The starting design was a 118-residue nanobody set against a cystatin-type domain of rat kininogen-1, with CDR1 on a helix and the neighbouring strand, and CDR2 and CDR3 along a loop.

Target: CNDESLFQAVDTALKKYNAGLKSGNQFVLYQVTEGTKKDGSKTFYSFKYQIKEGNCSVQSGFAWQDCDFKDAEEAATGECTATLEKRRNNKFSIATQICNITPGK

Starting nanobody: EVQLVESGGGVVQPGGSLRLSCAASGFILFFTSVYWYRQAAGIERELIATIGWDGSLDYVDSVKGRFTISRDNSENTMYLQMNSLRAEDTGLYYCARGKGSKGSGYYWGQGTLVTVSS

Predicted complex (target, then binder):
């Protein structure tokens, strides 16, 4: 099983999610819980992933990969479901993405 | 939880080769910058090689051209290929992952011993 394109799709989805945040901290990937590939006339990746609030501002310019998790009791957490279409050159377009965020304490 | 487990150390003659492995769990290696350090007796740990999450590679001069860091994302494992080994390469080899911009220090493995002797 080749997970590289799935991981690239997850990265694309999370970077898009973080880019849409107006303020606060970036979210950091915690784990990918489900992932499937559907080949046809187009290639789609559908997956579920869990995120946690990180310690880098959305304004910092850091990629989420350079951030660590905020303290567990304070960190917001999220459950996300996404479907992305694979384009040429390991690029993806987002077909759907829904994240449900639970605020930190 | 985050774990790093080194393996592949052993005794080898000068000029020989070894490949070290660093099996990662609790995080996805594809997305993470990871490091190799080594420690000789009586000396502080020395950073020797880095592979960035973006695929960038960096080596200290003393190992450049002899050591190659790589990773296998399907196995969630990082490797250090060590060629042309010298007596001064003897030491305990650790893989490490940083704790991000907020945290200080690293997550460390237990280390794997490399001995270069004739």
């Amino acid at each position: 099983c080749n997970d590289e394109s799935l991981f690239q799709a997850v990265d694309t989805a999370l970077k898009k999610y973080n880019a849409g945040l107006k303020s606060g901290n970036q979210f950091v990937l915690y784990q990918v819980t489900e992932g499937t590939k559907k080949d046809g006339s187009k290639t789609f990746y559908s997956f579920k992933y869990q995120i946690k609030e990180g310690n880098c501002s959305v304004q910092s310019g850091f990629a989420w990969q350079d951030c660590d998790f905020k303290d567990a009791e304070e960190a917001a957490t999220g459950e996300c479901t996404a479907t992305l279409e694979k384009r040429r050159n390991n690029k993806f377009s987002i077909a759907t993405q829904i994240c449900n965020i639970t605020p930190g304490k | 939880e985050v774990q790093l487990v080194e393996s592949g150390g052993g005794v080898v003659q000068p000029g020989g080769s070894l490949r070290l492995s660093c099996a990662a769990s609790g995080f996805i290696l594809f997305f993470t910058s990871v490091y190799w350090y080594r420690q000789a007796a009586g000396i502080e740990r020395e950073l020797i090689a880095t592979i960035g999450w973006d695929g960038s590679l960096d080596y200290v001069d003393s190992v450049k051209g002899r050591f190659t860091i790589s990773r296998d994302n399907s196995e969630n494992t990082m490797y250090l290929q060590m060629n042309s080994l010298r007596a001064e390469d003897t030491g305990l080899y650790y893989c490490a992952r940083g704790k991000g911009s907020k945290g200080s220090g690293y997550y460390w493995g237990q280390g794997t011993l490399v001995t270069v002797s004739s």

Numbering is sequential along each chain, not by an antibody scheme. All structures and outcomes here were predicted, not measured.

In CDR1, Ile28, Phe30 and Phe31 gathered around Phe7 of the target helix, and Phe31 also reached target Asp11, Leu29, Trp64 and Gln65. Trp53 in CDR2 lay against target Ala63, Gln65 and Asp66, hydrogen-bonding to the last. In CDR3, Arg97 formed a salt bridge with target Asp68, and Ser101 a hydrogen bond with target Asn55.

## Variant 1: Positions 30, 100 and 101

The Phe30Tyr, Gly100Lys and Ser101Ala variant was predicted to bind better than the starting design. Tyr30 stayed on target Phe7 and hydrogen-bonded to Glu4, though it left Gln8. Where glycine had only grazed the target loop, Lys100 lay along Asp66, Cys67 and Asp68, bonding to the Gln65 backbone and, through its own backbone, to Asp68. Ala101 exchanged the bond to target Asn55 for a main-chain pairing with Asp66, while binder Trp53 lost its hold.

A long, positive side chain plausibly suited this acidic loop, but no mutation was isolated. This became the template, the best design so far and the base for further mutations.

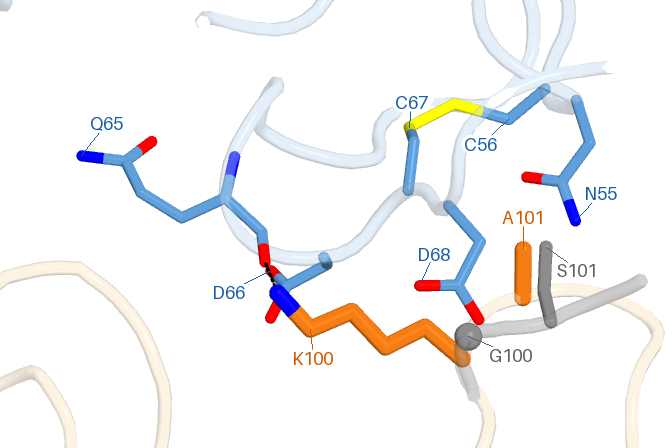
Gly100Lys and Ser101Ala beside target Asn55 and Gln65 to Asp68, with old side chains gray, new ones orange and target residues blue. Here and below, any dashes link polar atoms that lie close in one sampled model; a bond that most other predictions lack is treated as absent in the text.

## Variant 2: Position 102

Introduced into the template, Lys102Arg produced no net change in predicted binding. Either CDR3 side chain offered the same charge and merely brushed target Asn55. Framework residues Asn73 and Ser74 picked up target Asp3 without evident benefit, and the template stayed.

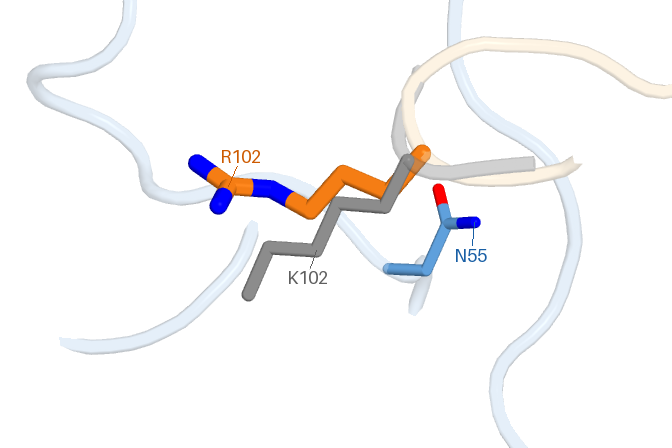
Lys102Arg near target Asn55.

## Variant 3: Positions 26, 102 and 104

With Gly26Ser, Lys102Arg and Ser104Gly, the modelled interaction was strongly disfavoured. The nanobody could not be placed reliably, and the old contacts explained little: Gly26 had skimmed target Phe69, and Ser104 had no stable partner. Since Lys102Arg alone was neutral, suspicion fell on the other mutations or the combination. None was kept.

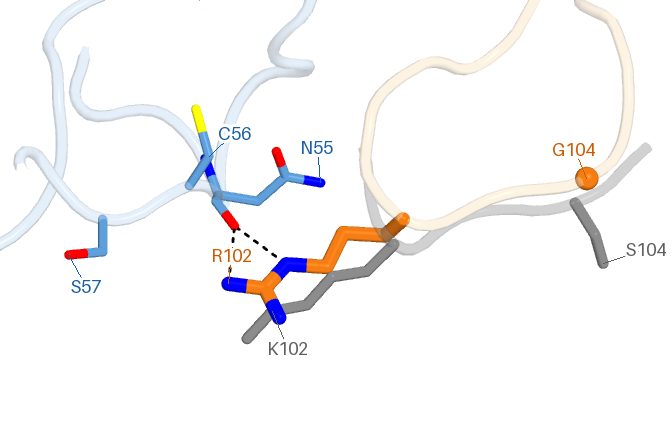
Lys102Arg and Ser104Gly with target Asn55, Cys56 and Ser57.

## Variant 4: Positions 57, 58 and 102

Leu57Thr, Asp58Asn and Lys102Arg together gave a gain in computed affinity. Neither CDR2 position, 57 or 58, engaged the target before or after, and Arg102 remained at the edge of target Asn55. Binder Ile28 gained packing against target Gln31, but the contacts offered no direct explanation. All three mutations entered the template.

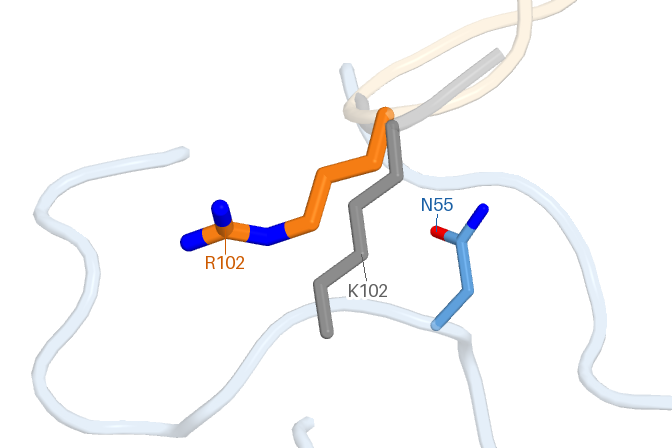
Lys102Arg alongside target Asn55.

## Variant 5: Positions 26, 32 and 99

Gly26Ser, Thr32Tyr and Lys99Arg were, by prediction, probably a neutral change. Ser26 lost its faint contacts, Tyr32 newly grazed target Val28, Leu29 and Gln65, and Arg99 drifted from target Asp68 towards Phe62 and Asp66. Binder Phe31 and Trp53 gained packing, but Ile28 came off the target strand, so gains and losses may have cancelled. The template was unchanged.

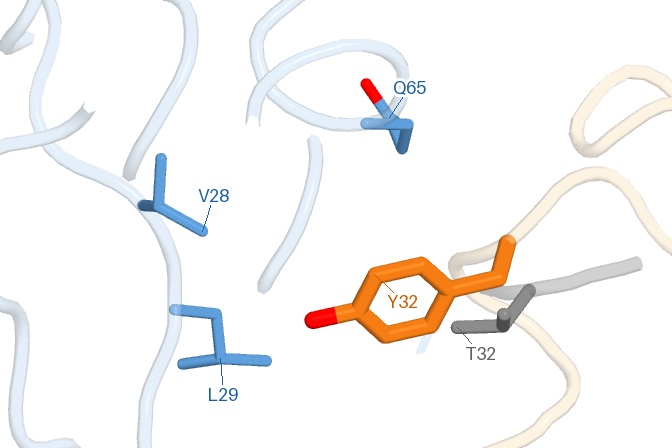
Thr32Tyr with target Val28, Leu29 and Gln65.

## Variant 6: Positions 28, 98 and 99

The Ile28Phe, Gly98Ala and Lys99Arg variant was predicted to perform worse than the template. Phe28 kept isoleucine's contacts with target Phe7, Leu29, Tyr30 and Gln31 and added Val32. Ala98 had no steady partner, and Arg99 only approached target Asp68. New hydrogen bonds appeared elsewhere, so the contacts did not account for the loss. The variant was dropped.

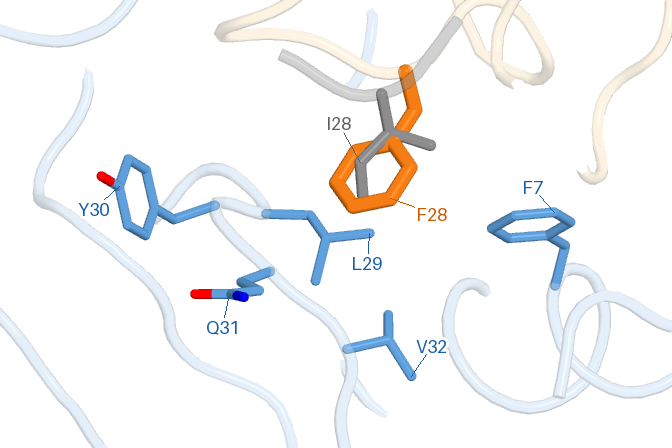
Ile28Phe against target Phe7 and Leu29 to Val32.

## Variant 7: Position 28

On its own, Ile28Phe produced a loss in predicted binding. The ring covered the same target residues as isoleucine, while binder Tyr30 and Trp53 gained hydrogen bonds to target Gln8 and Asp66, respectively. Nothing there explained the loss, but extra bulk was evidently no advantage in this background, and the template kept Ile28.

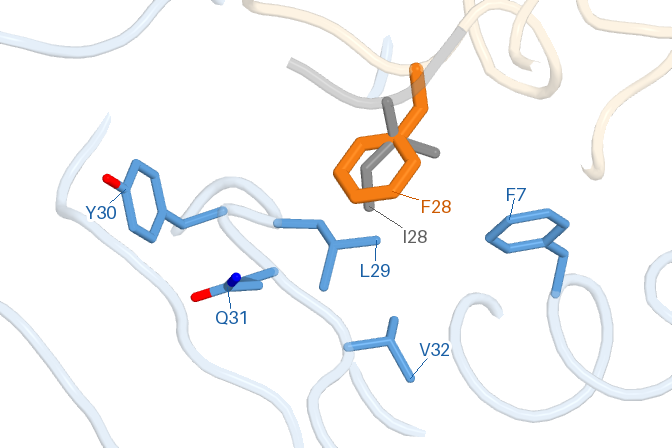
Ile28Phe with target Phe7, Leu29, Tyr30, Gln31 and Val32.

## Variant 8: Positions 53, 99 and 106

With Trp53Ser, Lys99Arg and Tyr106Leu, the modelled interaction was disfavoured. Ser53 gave up tryptophan's light touch on target Gln65, position 99 stayed marginal, and position 106 made no lasting contact either way. Binder Ile28 also slipped off target Gln31. Removing two aromatics may have altered how the binder's loops were supported. The template stood.

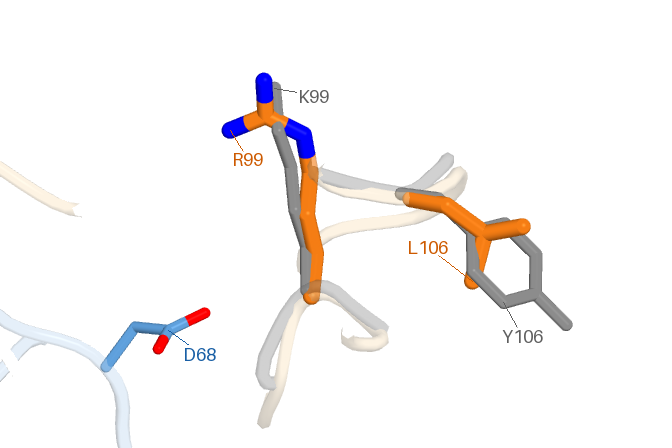
Lys99Arg and Tyr106Leu with target Asp68.

## Variant 9: Positions 28, 52 and 53

Ile28Phe, Gly52Asn and Trp53Arg brought a gain in computed affinity. Arg53 formed a salt bridge with target Asp66, where tryptophan had only grazed Gln65. Phe28 extended along the target strand to Val32, and Asn52, like glycine, stayed off the interface.

Charge pairing was an attractive explanation, particularly as Ile28Phe alone had hurt, but Asn52 or the combination could also have been responsible. All three were carried forward.

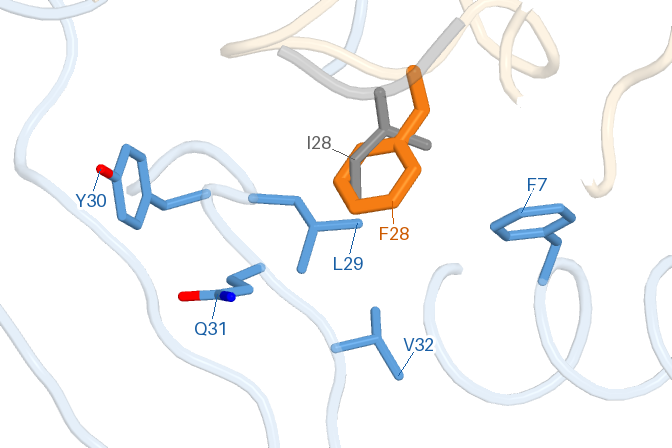
Ile28Phe beside target Phe7 and the strand from Leu29 to Val32.

## Variant 10: Positions 58, 104 and 106

Asn58Asp, Ser104Gly and Tyr106Ala probably made a worse binder, according to the prediction. None of these positions had held the target, and Gly104 now just brushed Asn55 and Asp68. Binder Ala101 and Arg102 gained contacts, but Lys100 lost its packing on target Cys67 and Asp68 and its backbone bond to Asp68. The smaller side chains may have let CDR3 rearrange; Ser104Gly had also been in variant 3. The template was retained.

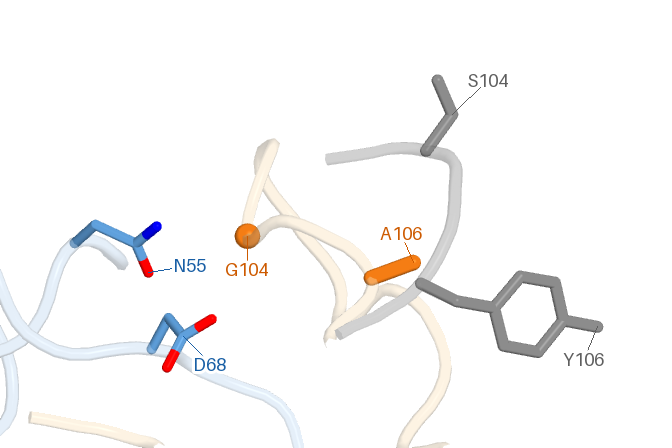
Ser104Gly and Tyr106Ala near target Asn55 and Asp68, with the old binder laid onto the new pose.

## Variant 11: Positions 34, 53 and 99

The Val34Met, Arg53Thr and Lys99Arg variant was predicted to perform slightly worse than the template. Threonine lost the salt bridge to target Asp66, position 34 remained off the interface, and Arg99 hardly reached target Asp68. New contacts from binder Ser74 to target Asn2 and from Ala101 to Phe62 may have softened the loss. The mutations were set aside.

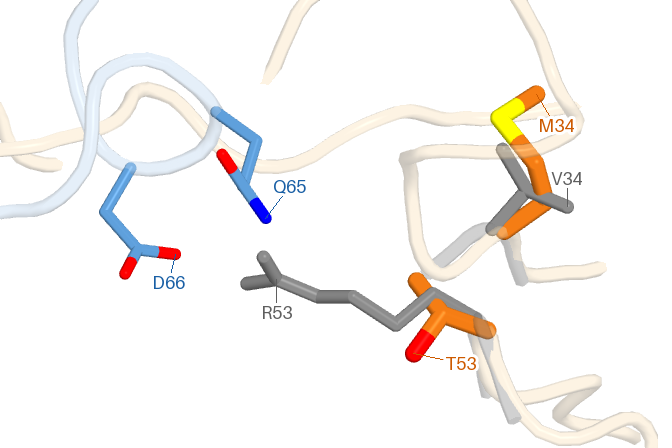
Arg53Thr and Val34Met with target Gln65 and Asp66.

## Variant 12: Positions 53, 58 and 99

Introduced together, Arg53Thr, Asn58Asp and Lys99Arg produced no net change in predicted binding. The bridge to target Asp66 went again, as did Phe28's packing on target Tyr30, while positions 58 and 99 remained peripheral. Possibly in compensation, binder Glu1 paired with target Lys52, Val2 met Phe69, and Ala101 met Cys56. The Arg53 bridge thus appeared dispensable, though the template stayed as it was.

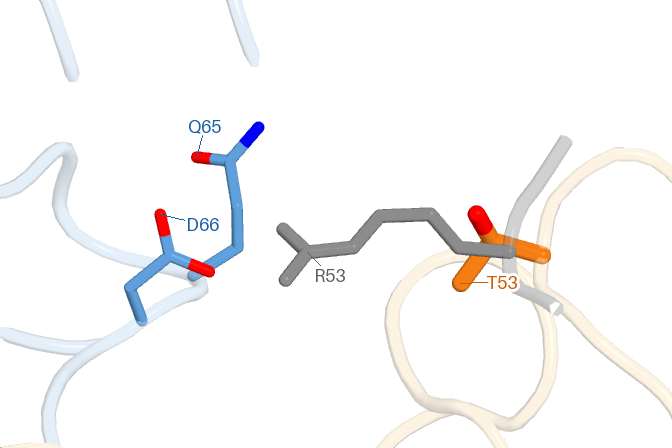
Arg53Thr near target Gln65 and Asp66.

## Variant 13: Positions 53, 99 and 100

With Arg53Thr, Lys99Asn and Lys100Ile, the modelled interaction was heavily disfavoured. No trustworthy pose emerged, and the variant was discarded. Variants with Arg53Thr had suffered little before, which pointed towards CDR3. Branched, uncharged isoleucine would poorly imitate Lys100 along the acidic target loop, although losing the charge at 99 may also have mattered.

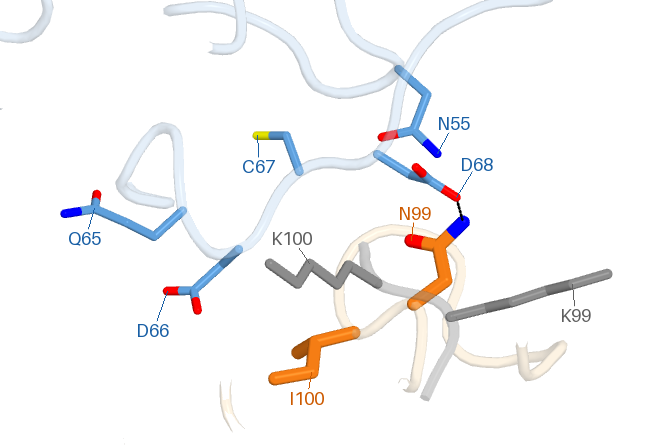
Lys100Ile and Lys99Asn with target Asn55 and Gln65 to Asp68.

## Variant 14: Position 26

Gly26Ser alone gave a slight gain in computed affinity. Serine kept the glancing contact with target Phe69 and added another with target Tyr30. It may have steadied the start of CDR1, though such light contacts were thin evidence, and variants 3 and 5 had carried it without a gain. It joined the template.

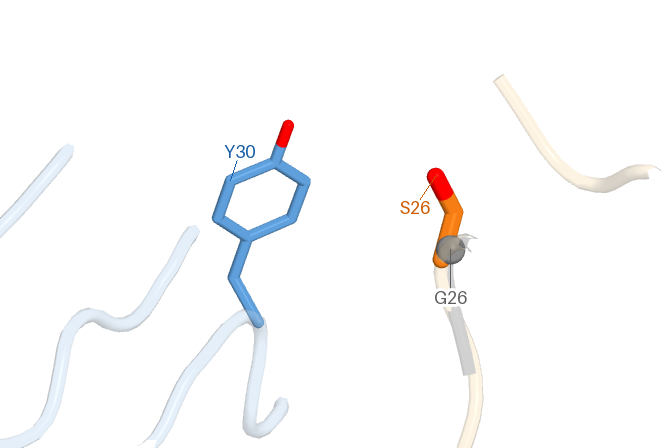
Gly26Ser beside target Tyr30.

## Variant 15: Positions 30, 99 and 100

Tyr30Val, Lys99Asn and Lys100His probably made a far worse binder, by prediction. The complex could not be modelled with confidence. Valine would shorten the side chain that had covered target Glu4 and Phe7, and histidine lacks lysine's reach and dependable charge. As in variant 13, both CDR3 lysines had gone, suggesting a shared cause. The template was kept.

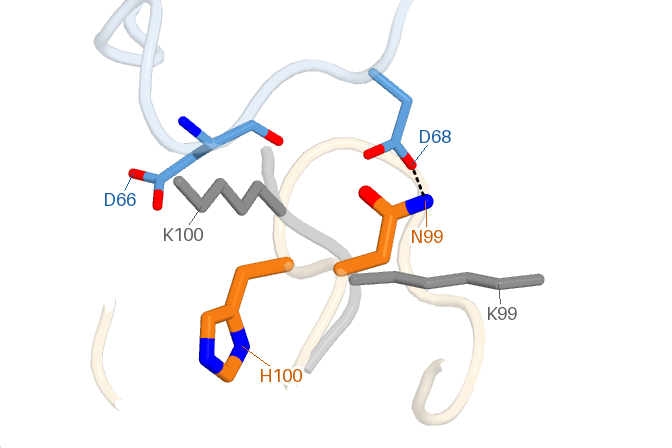
Lys100His and Lys99Asn near target Asp66 and Asp68, with the old binder laid onto the new pose.

## The final design

The best design was variant 14, carrying Gly26Ser, Ile28Phe, Phe30Tyr, Gly52Asn, Trp53Arg, Leu57Thr, Asp58Asn, Gly100Lys, Ser101Ala and Lys102Arg. It was predicted to bind far better than the start, with moderate confidence in the interface.

Final nanobody: EVQLVESGGGVVQPGGSLRLSCAASSFFLYFTSVYWYRQAAGIERELIATINRDGSTNYVDSVKGRFTISRDNSENTMYLQMNSLRAEDTGLYYCARGKKARGSGYYWGQGTLVTVSS

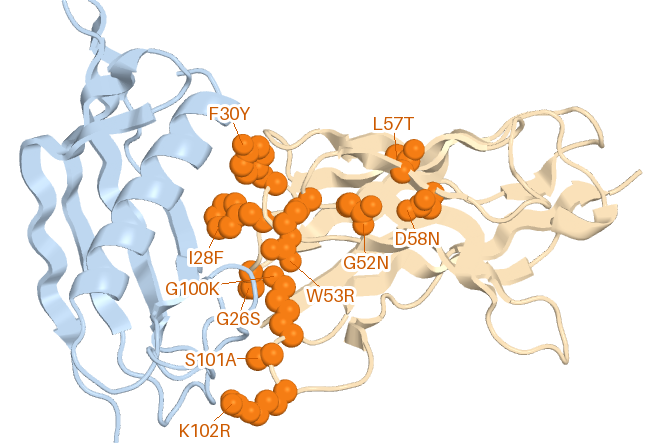
The final complex, with the target pale blue, the binder pale orange and side chains that differ from the start as orange spheres.

## What this target wants

The predictions favoured a binder with aromatic CDR1 residues around target Phe7: Tyr30 on the helix, and Phe28 and Phe31 spanning helix and strand. Phe28 depended on context, advancing only alongside Asn52 and Arg53. On the acidic target loop they favoured long, positive side chains, with Arg97 at Asp68, Lys100 along Asp66 to Asp68 and, less critically, Arg53 at Asp66, supported by a backbone bond from the small Ala101. Binder Phe31 and Arg97 were never varied, so their roles rested on contacts alone.

The predictions argued against replacing Lys99 and Lys100 together with neutral residues, and against trimming Ser104 or Tyr106, although these were tested only in combinations. Extra contacts alone were no assurance of better predicted binding.